# Designing a minibinder against a Paraburkholderia LprI family protein

The target was a lysozyme inhibitor LprI family protein from Paraburkholderia.

Target sequence: MLLMLGSFTPSRVNAQSIYSERFDYKLYRSSAAYFLGKSTAWIDELCKAQHNASQEDMDQCAHREFEDADDKLNKELRLFSEKAARNDKSLKADNYPLAWPYFKNSQDAWVQYRDNYCYGETYGLGQASMRYIVFWGCMERITKSRLQELKAPDAG

Starting binder sequence: MSEIMAKVIKFVGMTEEEIVEGIKKYGRKFLIKMGLKIKEKSSLSSEELRKIFLFLDELYDEVMASK

The predicted pose of the binder on its target:
Amino acid sequence: MLLMLGSFTPSRVNAQSIYSERFDYKLYRSSAAYFLGKSTAWIDELCKAQHNASQEDMDQCAHREFEDADDKLNKELRLFSEKAARNDKSLKADNYPLAWPYFKNSQDAWVQYRDNYCYGETYGLGQASMRYIVFWGCMERITKSRLQELKAPDAG
Amino acid sequence: MSEIMAKVIKFVGMTEEEIVEGIKKYGRKFLIKMGLKIKEKSSLSSEELRKIFLFLDELYDEVMASK
Repeated sequence: MLLMLGSFTPSRVNAQSIYSERFDYKLYRSSAAYFLGKSTAWIDELCKAQHNASQEDMDQCAHREFEDADDKLNKELRLFSEKAARNDKSLKADNYPLAWPYFKNSQDAWVQYRDNYCYGETYGLGQASMRYIVFWGCMERITKSRLQELKAPDAG
Repeated sequence: MSEIMAKVIKFVGMTEEEIVEGIKKYGRKFLIKMGLKIKEKSSLSSEELRKIFLFLDELYDEVMASK
């Protein structure tokens, strides 16, 4: 019954009152799960085409853009943490304070900042049907900004 | 023409007729593109954006119900 399961997309804003309710994005399925069985090329075409996309499709296109940015950030953070770990071995041997715990704490605080800011921007729009487009766009934008910050010549 | 519709026309750069035809032809995607364009091109407060986005939702429903 896979065709029937294809109609069980993640809950979206099909009723106007639920557009204003709180949500936790971490409980949502990935865009890959939403597009299960579709090729990357098919998804790319759907997301760029001017017609034939539902609100749910467009929400998931925006979600996918955030996921792409998040994946890139996580890869960059992994590289950053490996460099910090090597330097910390030297610092520990010389009995100096370690750097990685502070970088880790700063990244954890940054995640809290991003999530709260984007919830705030989204909830400020009330019951508008564009709430998830705005949410995922905000998440992507701030995540990309952080990625550029970590890639700057004088970072870390 | 309402005050909010006048703002939408100004920010999007299209006439009311062009907007209505765009919604009829391209549906939800056209609405979303207009909303994003308005959000990106303006320094509107959250309150102003909310009013415009709710207006766009109502306009969409009205246009789609009449086609």

All structures and binding outcomes here were computed, not measured.

## Mutant 1

The binder received threonine in place of Arg50, a helix 4 residue that lay against the target's Leu125. Our model estimated that this greatly diminished binding. No reliable pose emerged. Threonine is short and β-branched, so it probably covered Leu125 less well and suited the helix poorly.

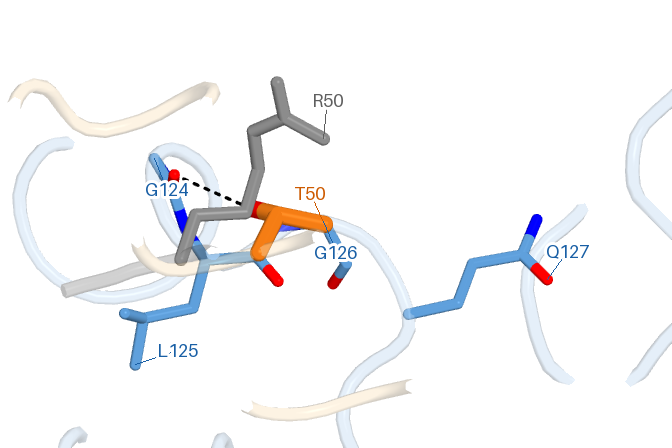
Threonine in place of Arg50 near target Leu125, with the old side chain gray, the new one orange and target residues blue. These views use one predicted model apiece and draw its polar contacts as dashes; the description keeps to bonds found in a majority of the models.

## Mutant 2

Isoleucine replaced Lys29, tyrosine replaced Ile32 and histidine replaced Arg50. On helix 3, Lys29 had hydrogen-bonded to the target backbone at Leu46 and Ala49, while Ile32 touched the target's Met58, Met130 and Ile133.

Relative to the parent sequence, these edits weakened the predicted association, and the binder could not be placed with confidence. Isoleucine's side chain cannot donate hydrogen bonds and tyrosine may have been too bulky, but neither was tested alone.

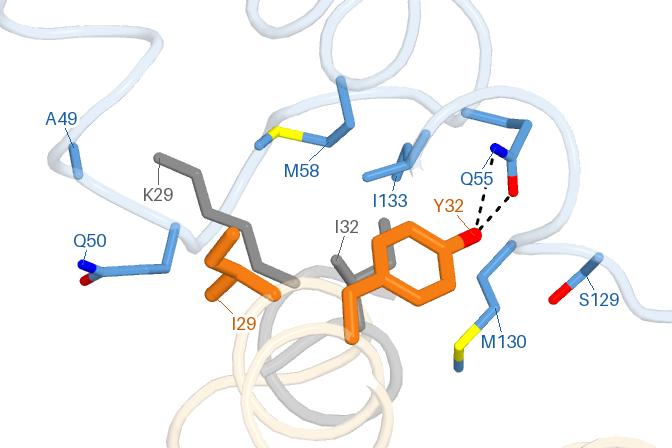
Isoleucine in place of Lys29 and tyrosine in place of Ile32, near target Ala49, Met58 and Met130.

## Mutant 3

Histidine was put in place of Lys29, which, besides its backbone bonds, rested against the target's Ala49, Gln50, Ala53 and Met58. In our computational screen, the edit was predicted to strengthen binding, and this mutant became the parent sequence.

His29 hydrogen-bonded to the target backbone at Leu46 and Gln50 and touched Cys47 through Gln50 as well as Met58, although the binder's Arg28 lost its bond to target Ser129. The imidazole ring probably preserved polar bonding while offering a flatter, less flexible surface than lysine.

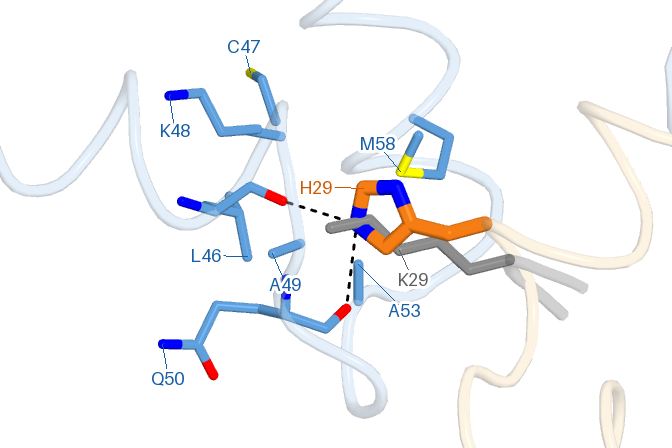
Histidine in place of Lys29, with target Leu46 through Gln50 and Met58.

## Mutant 4

Tyrosine was tried in place of Arg28, a helix 3 residue that touched the target's Ser54 and hydrogen-bonded to its Gln55. Variant and parent sequence were expected to bind about equally, so the edit was not kept.

Tyr28 contacted the target's Gln55 and Met58 and hydrogen-bonded to the side chain and backbone of Ser129. The neighboring His29 meanwhile traded its bonds to target Leu46 and Gln50 for a backbone bond to Lys48. Gains and losses may have cancelled.

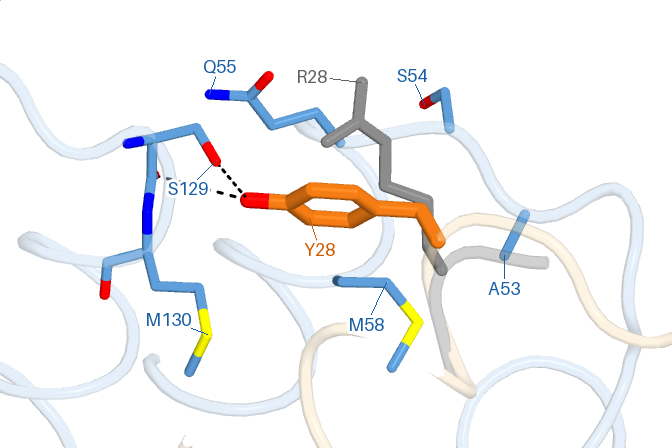
Tyrosine in place of Arg28, with target Gln55, Met58 and Ser129.

## Mutant 5

This mutant had phenylalanine in place of Leu36, lysine in place of Leu49 and glutamine in place of Arg50. Leu36, on helix 3, had touched the target's Met130 and Ile133. Leu49 and Arg50 both met its Leu125, and Arg50 now also bonded to its Gly124 backbone.

Our model estimated a large loss of binding and gave no dependable pose. Changing both partners of Leu125, including swapping a hydrocarbon for a charge, was a plausible cause.

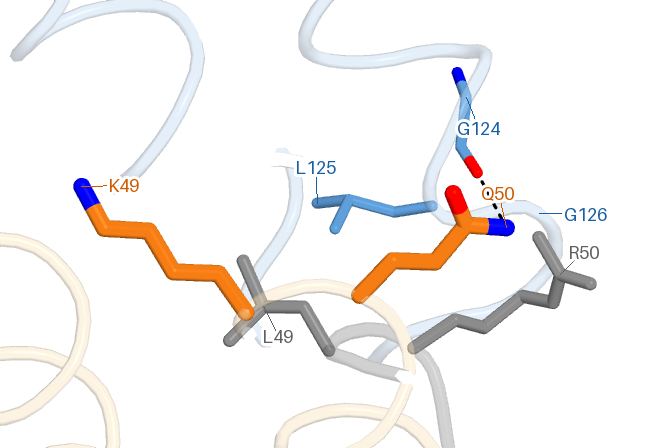
Lysine in place of Leu49 and glutamine in place of Arg50, near target Gly124 and Leu125.

## Mutant 6

Isoleucine replaced both Tyr26 and Leu31, and tryptophan replaced Phe53. Tyr26, on helix 2, had only grazed the target's His51, and Leu31 its Ser129 and Met130. Phe53, on helix 4, sat against the target's Leu125, Ala128 and Met130.

The predicted association was far weaker than for the parent sequence, with no trustworthy placement. Tryptophan may have overfilled the site, though the isoleucines could also have disturbed the fold.

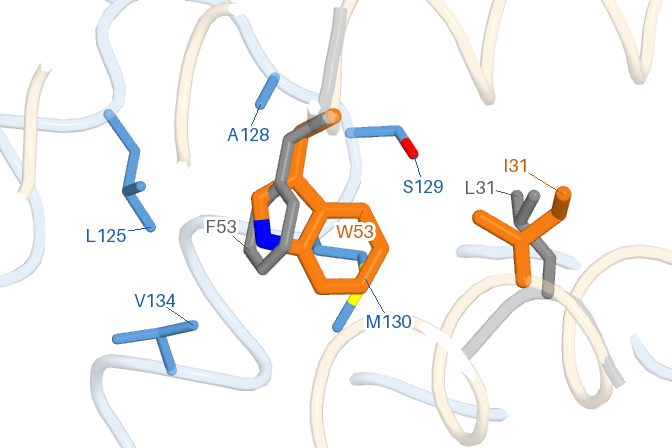
Tryptophan in place of Phe53 and isoleucine in place of Leu31, laid onto the earlier pose near target Leu125, Ala128 and Met130.

## Mutant 7

Threonine was put in place of Ser43, a binder loop residue with no lasting target contact. The edit was predicted to weaken binding.

Thr43 also stayed clear of the target. The binder's Lys39 gained contact with target Glu121, while His29 lost its bonds to the Leu46 and Gln50 backbone. Similar His29 losses had cost nothing overall in mutant 4, so the contacts did not clearly explain this result.

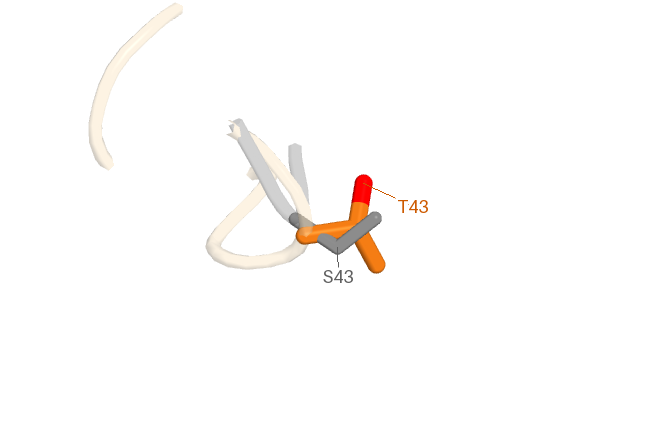
Threonine in place of Ser43, with no target residue close enough to draw.

## Mutant 8

Here tyrosine replaced Arg28, valine replaced Ile32 and threonine replaced Ser46. Arg28 had engaged the target's Ser54 and Gln55, Ile32 its Met58, Met130 and Ile133, and Ser46, on helix 4, had just brushed its Gly124. The variant was expected to bind tighter than the parent sequence, and all three edits were carried forward.

Tyr28 lay against the target's Gln55 and Met58 and hydrogen-bonded to Ser129 and the Met130 backbone. Val32 kept Met58 and Ile133, and Thr46 settled against Gly124, while His29 lost touch with Cys47 and Lys48. Since tyrosine alone had been neutral, the gain presumably needed one or both of the other edits. The smaller valine may have made room for the ring.

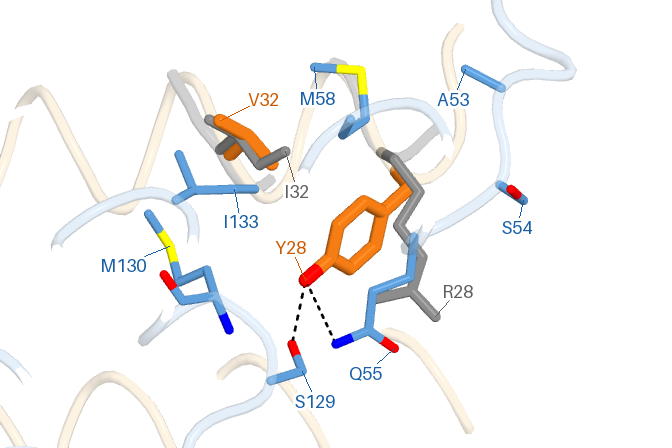
Tyrosine in place of Arg28 and valine in place of Ile32, with target Met58, Ser129, Met130 and Ile133.

## Mutant 9

Leucine replaced Val32, isoleucine replaced Gly35 and tyrosine replaced Phe53. Val32 had touched the target's Met58 and Ile133, Gly35 on helix 3 had skimmed its Met130, and Phe53 had met its Leu125, Ala128 and Met130.

Our model estimated that these edits sharply diminished binding, leaving the pose uncertain. Every edit added bulk near the target's Met130, suggesting crowding, most obviously where glycine had left an open space.

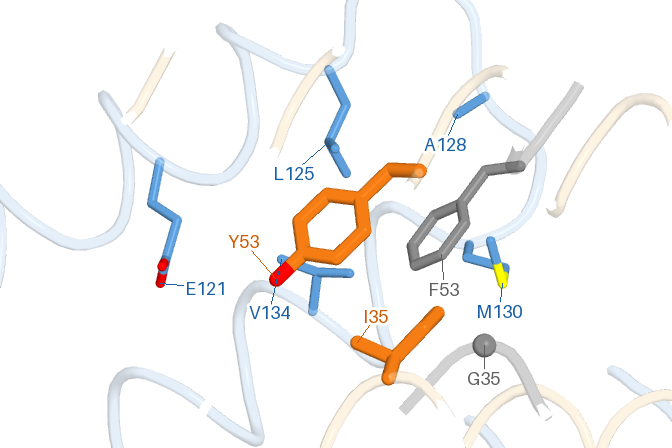
Tyrosine in place of Phe53 and isoleucine in place of Gly35, near target Leu125, Ala128 and Met130.

## Mutant 10

The edits were leucine in place of Tyr28, phenylalanine in place of Leu36 and glutamine in place of Arg50. Tyr28 had bonded to the target's Ser129 and Met130, Leu36 had touched Met130, and Arg50 had bonded to Gly124. Relative to the parent sequence, the modelled association weakened.

Leu28 and Gln50 still touched the target but made none of those hydrogen bonds. Phe36 spread onto the target's Ile133 and Val134, while the binder's Lys39 lost Val134. The extra nonpolar contact apparently did not repay the lost bonds.

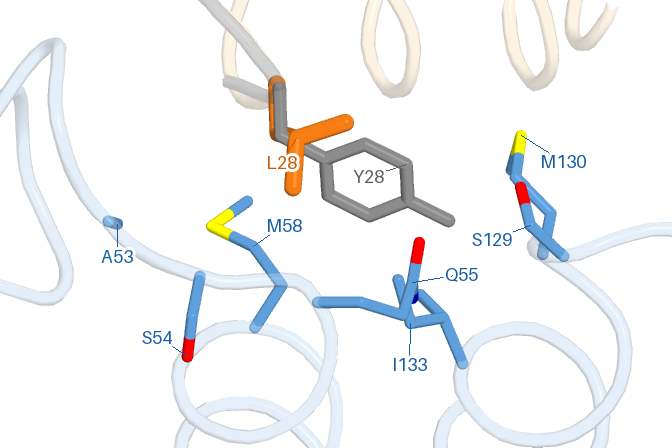
Leucine in place of Tyr28, with target Ser54, Gln55, Met58 and Ser129.

## Mutant 11

Glutamate replaced both Lys33 and Asp61, neither of which had steadily touched the target. Tyrosine replaced Phe53, the ring against the target's Leu125, Ala128 and Met130. In our screen, the combination was predicted to strengthen binding, and it became the parent sequence.

Tyr53 kept the same partners and neither glutamate made a steady target contact, so the contacts left the gain unexplained. Altered surface charge or helix stability might have contributed. Tyrosine's acceptance here made it an unlikely sole cause of the loss in mutant 9.

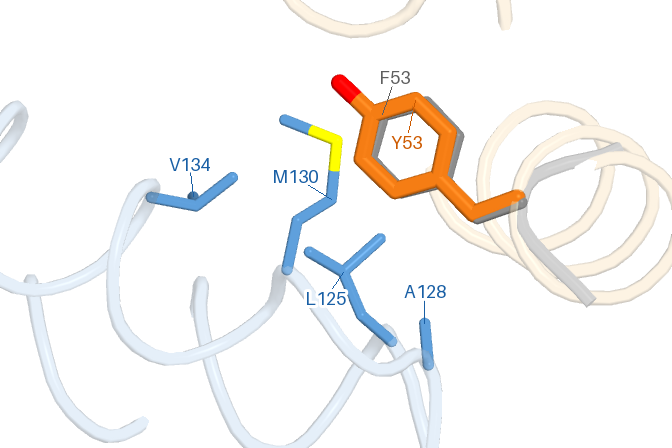
Tyrosine in place of Phe53, with target Leu125, Ala128 and Met130.

## Mutant 12

Histidine replaced Tyr28, glutamate replaced Tyr53 and asparagine replaced Asp57. Tyr28 and Asp57, the latter on helix 4, had both hydrogen-bonded to the side chain and backbone of target Ser129, beside the nonpolar patch that Tyr53 covered.

The variant was expected to bind far more weakly than the parent sequence and had no convincing pose. A carboxylate against the target's Leu125 and Met130 was probably costly, as was changing both partners of Ser129, but these effects could not be separated.

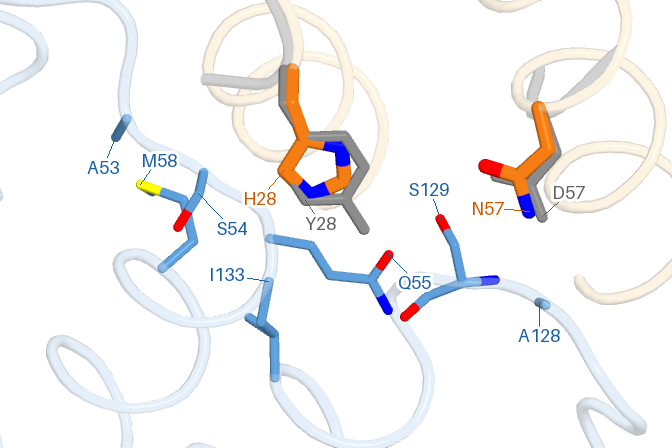
Histidine in place of Tyr28 and asparagine in place of Asp57, laid onto the earlier pose near target Gln55, Met58 and Ser129.

## Mutant 13

Leucine was put in place of Lys7, on helix 1 and without steady target contact. Our model estimated essentially no change in binding, and the parent sequence stayed. Leu7 likewise did not engage the target, which probably explained the indifference.

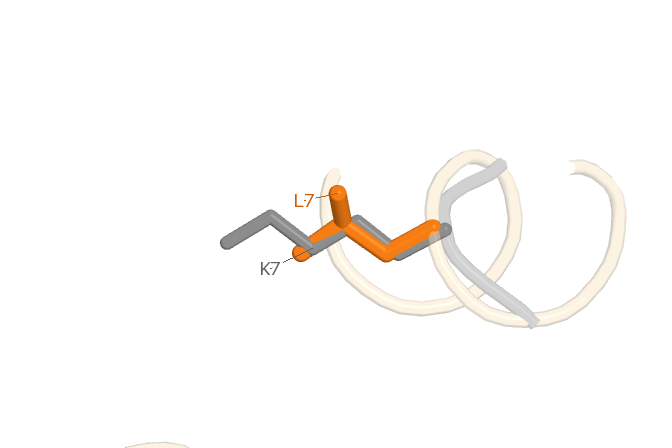
Leucine in place of Lys7, with no target residue near enough to show.

## Mutant 14

Leucine replaced Lys7 again, glutamate replaced the loop residue Met14, and phenylalanine replaced Tyr53. Only Tyr53 had steadily touched the target, at Leu125, Ala128 and Met130. The predicted association was about that of the parent sequence, which was retained.

Phe53 kept those contacts, although the binder's Leu49 slipped off Leu125. This suggested that the ring at position 53 mattered more than its hydroxyl.

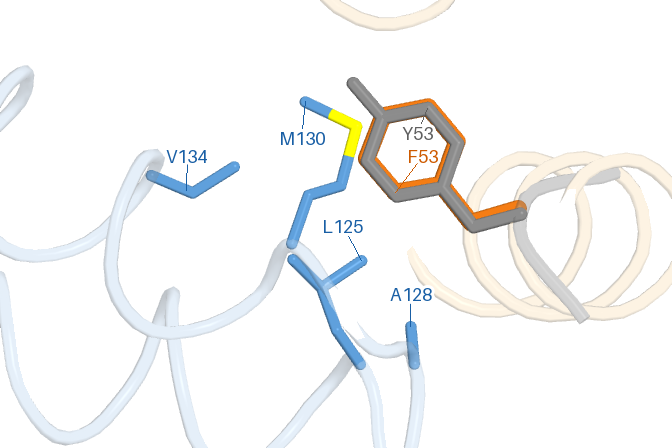
Phenylalanine in place of Tyr53, with target Leu125, Ala128 and Met130.

## Mutant 15

Leucine was tried in place of Gly35, which lay just within reach of the target's Met130. The edit was predicted to weaken binding severely, and no credible pose was found. Together with the isoleucine of mutant 9, this implied that Met130 needed the room that glycine left.

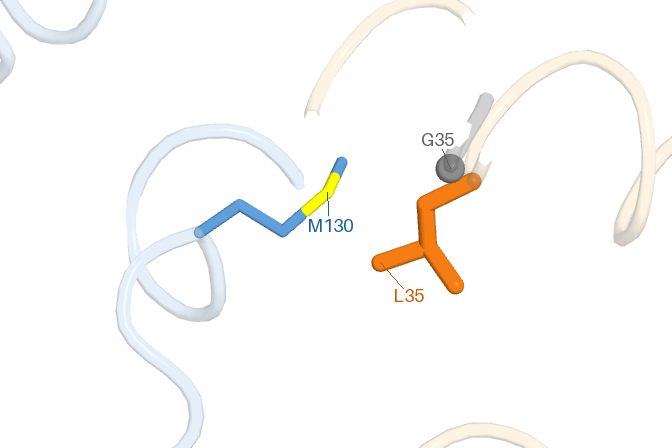
Leucine in place of Gly35, laid onto the earlier pose beside target Met130.

## Mutant 16

Asparagine was put in place of Arg50, which bonded to the target's Gly124 backbone and lay along its Leu125. The variant was expected to bind more weakly than the parent sequence.

Asn50 still touched Leu125 but lacked the backbone bond, and the binder's Leu54 lost contact with target Ala128. As with the other replacements here, the side chain probably lacked arginine's reach.

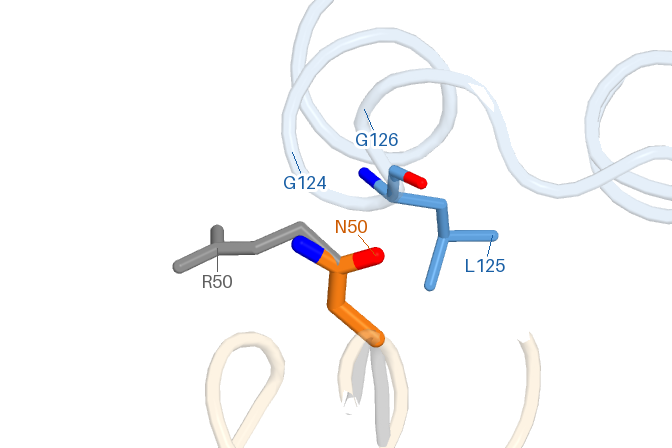
Asparagine in place of Arg50, with target Gly124, Leu125 and Gly126.

## Mutant 17

Serine replaced His29, leucine replaced Val32 and tryptophan replaced Leu36. His29 had bonded to the target's Cys47 backbone and touched Lys48, Ala49 and Met58. Val32 had met the target's Met58 and Ile133, and Leu36 its Met130. Our model estimated that these edits greatly diminished binding.

Ser29 bonded to the target's Ala49 backbone but no longer reached Lys48. Leu32 added contact with Met130, Trp36 exchanged Met130 for Ile133 and Val134, and Tyr28 lost its bond to the Ser129 backbone. The bulkier residues may have displaced helix 3 while serine left a gap.

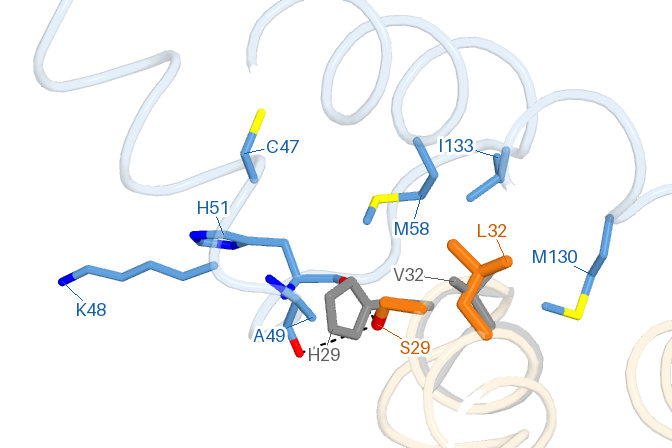
Serine in place of His29 and leucine in place of Val32, with target Cys47, Ala49, Met58 and Ile133.

## The final design and what the target wants

Mutant 11 was the best overall, with a confidently modelled interface and far stronger predicted binding than the start. It carried Tyr28, His29, Val32, Glu33, Thr46, Tyr53 and Glu61.

Final binder sequence: MSEIMAKVIKFVGMTEEEIVEGIKKYGYHFLVEMGLKIKEKSSLSTEELRKIYLFLDELYEEVMASK

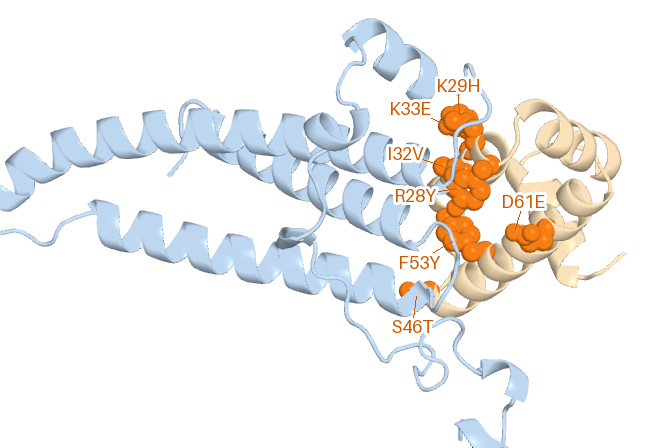
The final complex, with the target pale blue, the binder pale orange and the side chains changed from the start as orange spheres.

On the binder's helix 3, the predictions favored histidine at 29, bonding to the target backbone around Cys47. They favored tyrosine at 28, bonding to target Ser129 and Met130, when accompanied by Val32 and Thr46. Modest aliphatic side chains at 32 and 36 covered the target's Met58, Ile133 and Met130, and position 35 was best left as glycine.

On helix 4, they favored arginine at 50 for the target's Gly124 and Leu125, and phenylalanine or tyrosine at 53 for its Leu125, Ala128 and Met130. The binder's Leu49 and Leu54 added nonpolar contact, Asp57 bonded to target Ser129, and Lys39 on helix 3 formed a salt bridge with target Glu121, though none of these was tested alone.

The predictions argued most clearly against bulk at 35, a shorter side chain at 50 and threonine at 43. Less certainly, because the edits came in groups, they disfavored large aromatics at 32 or 36, tryptophan at 53, and charges at 49 or 53.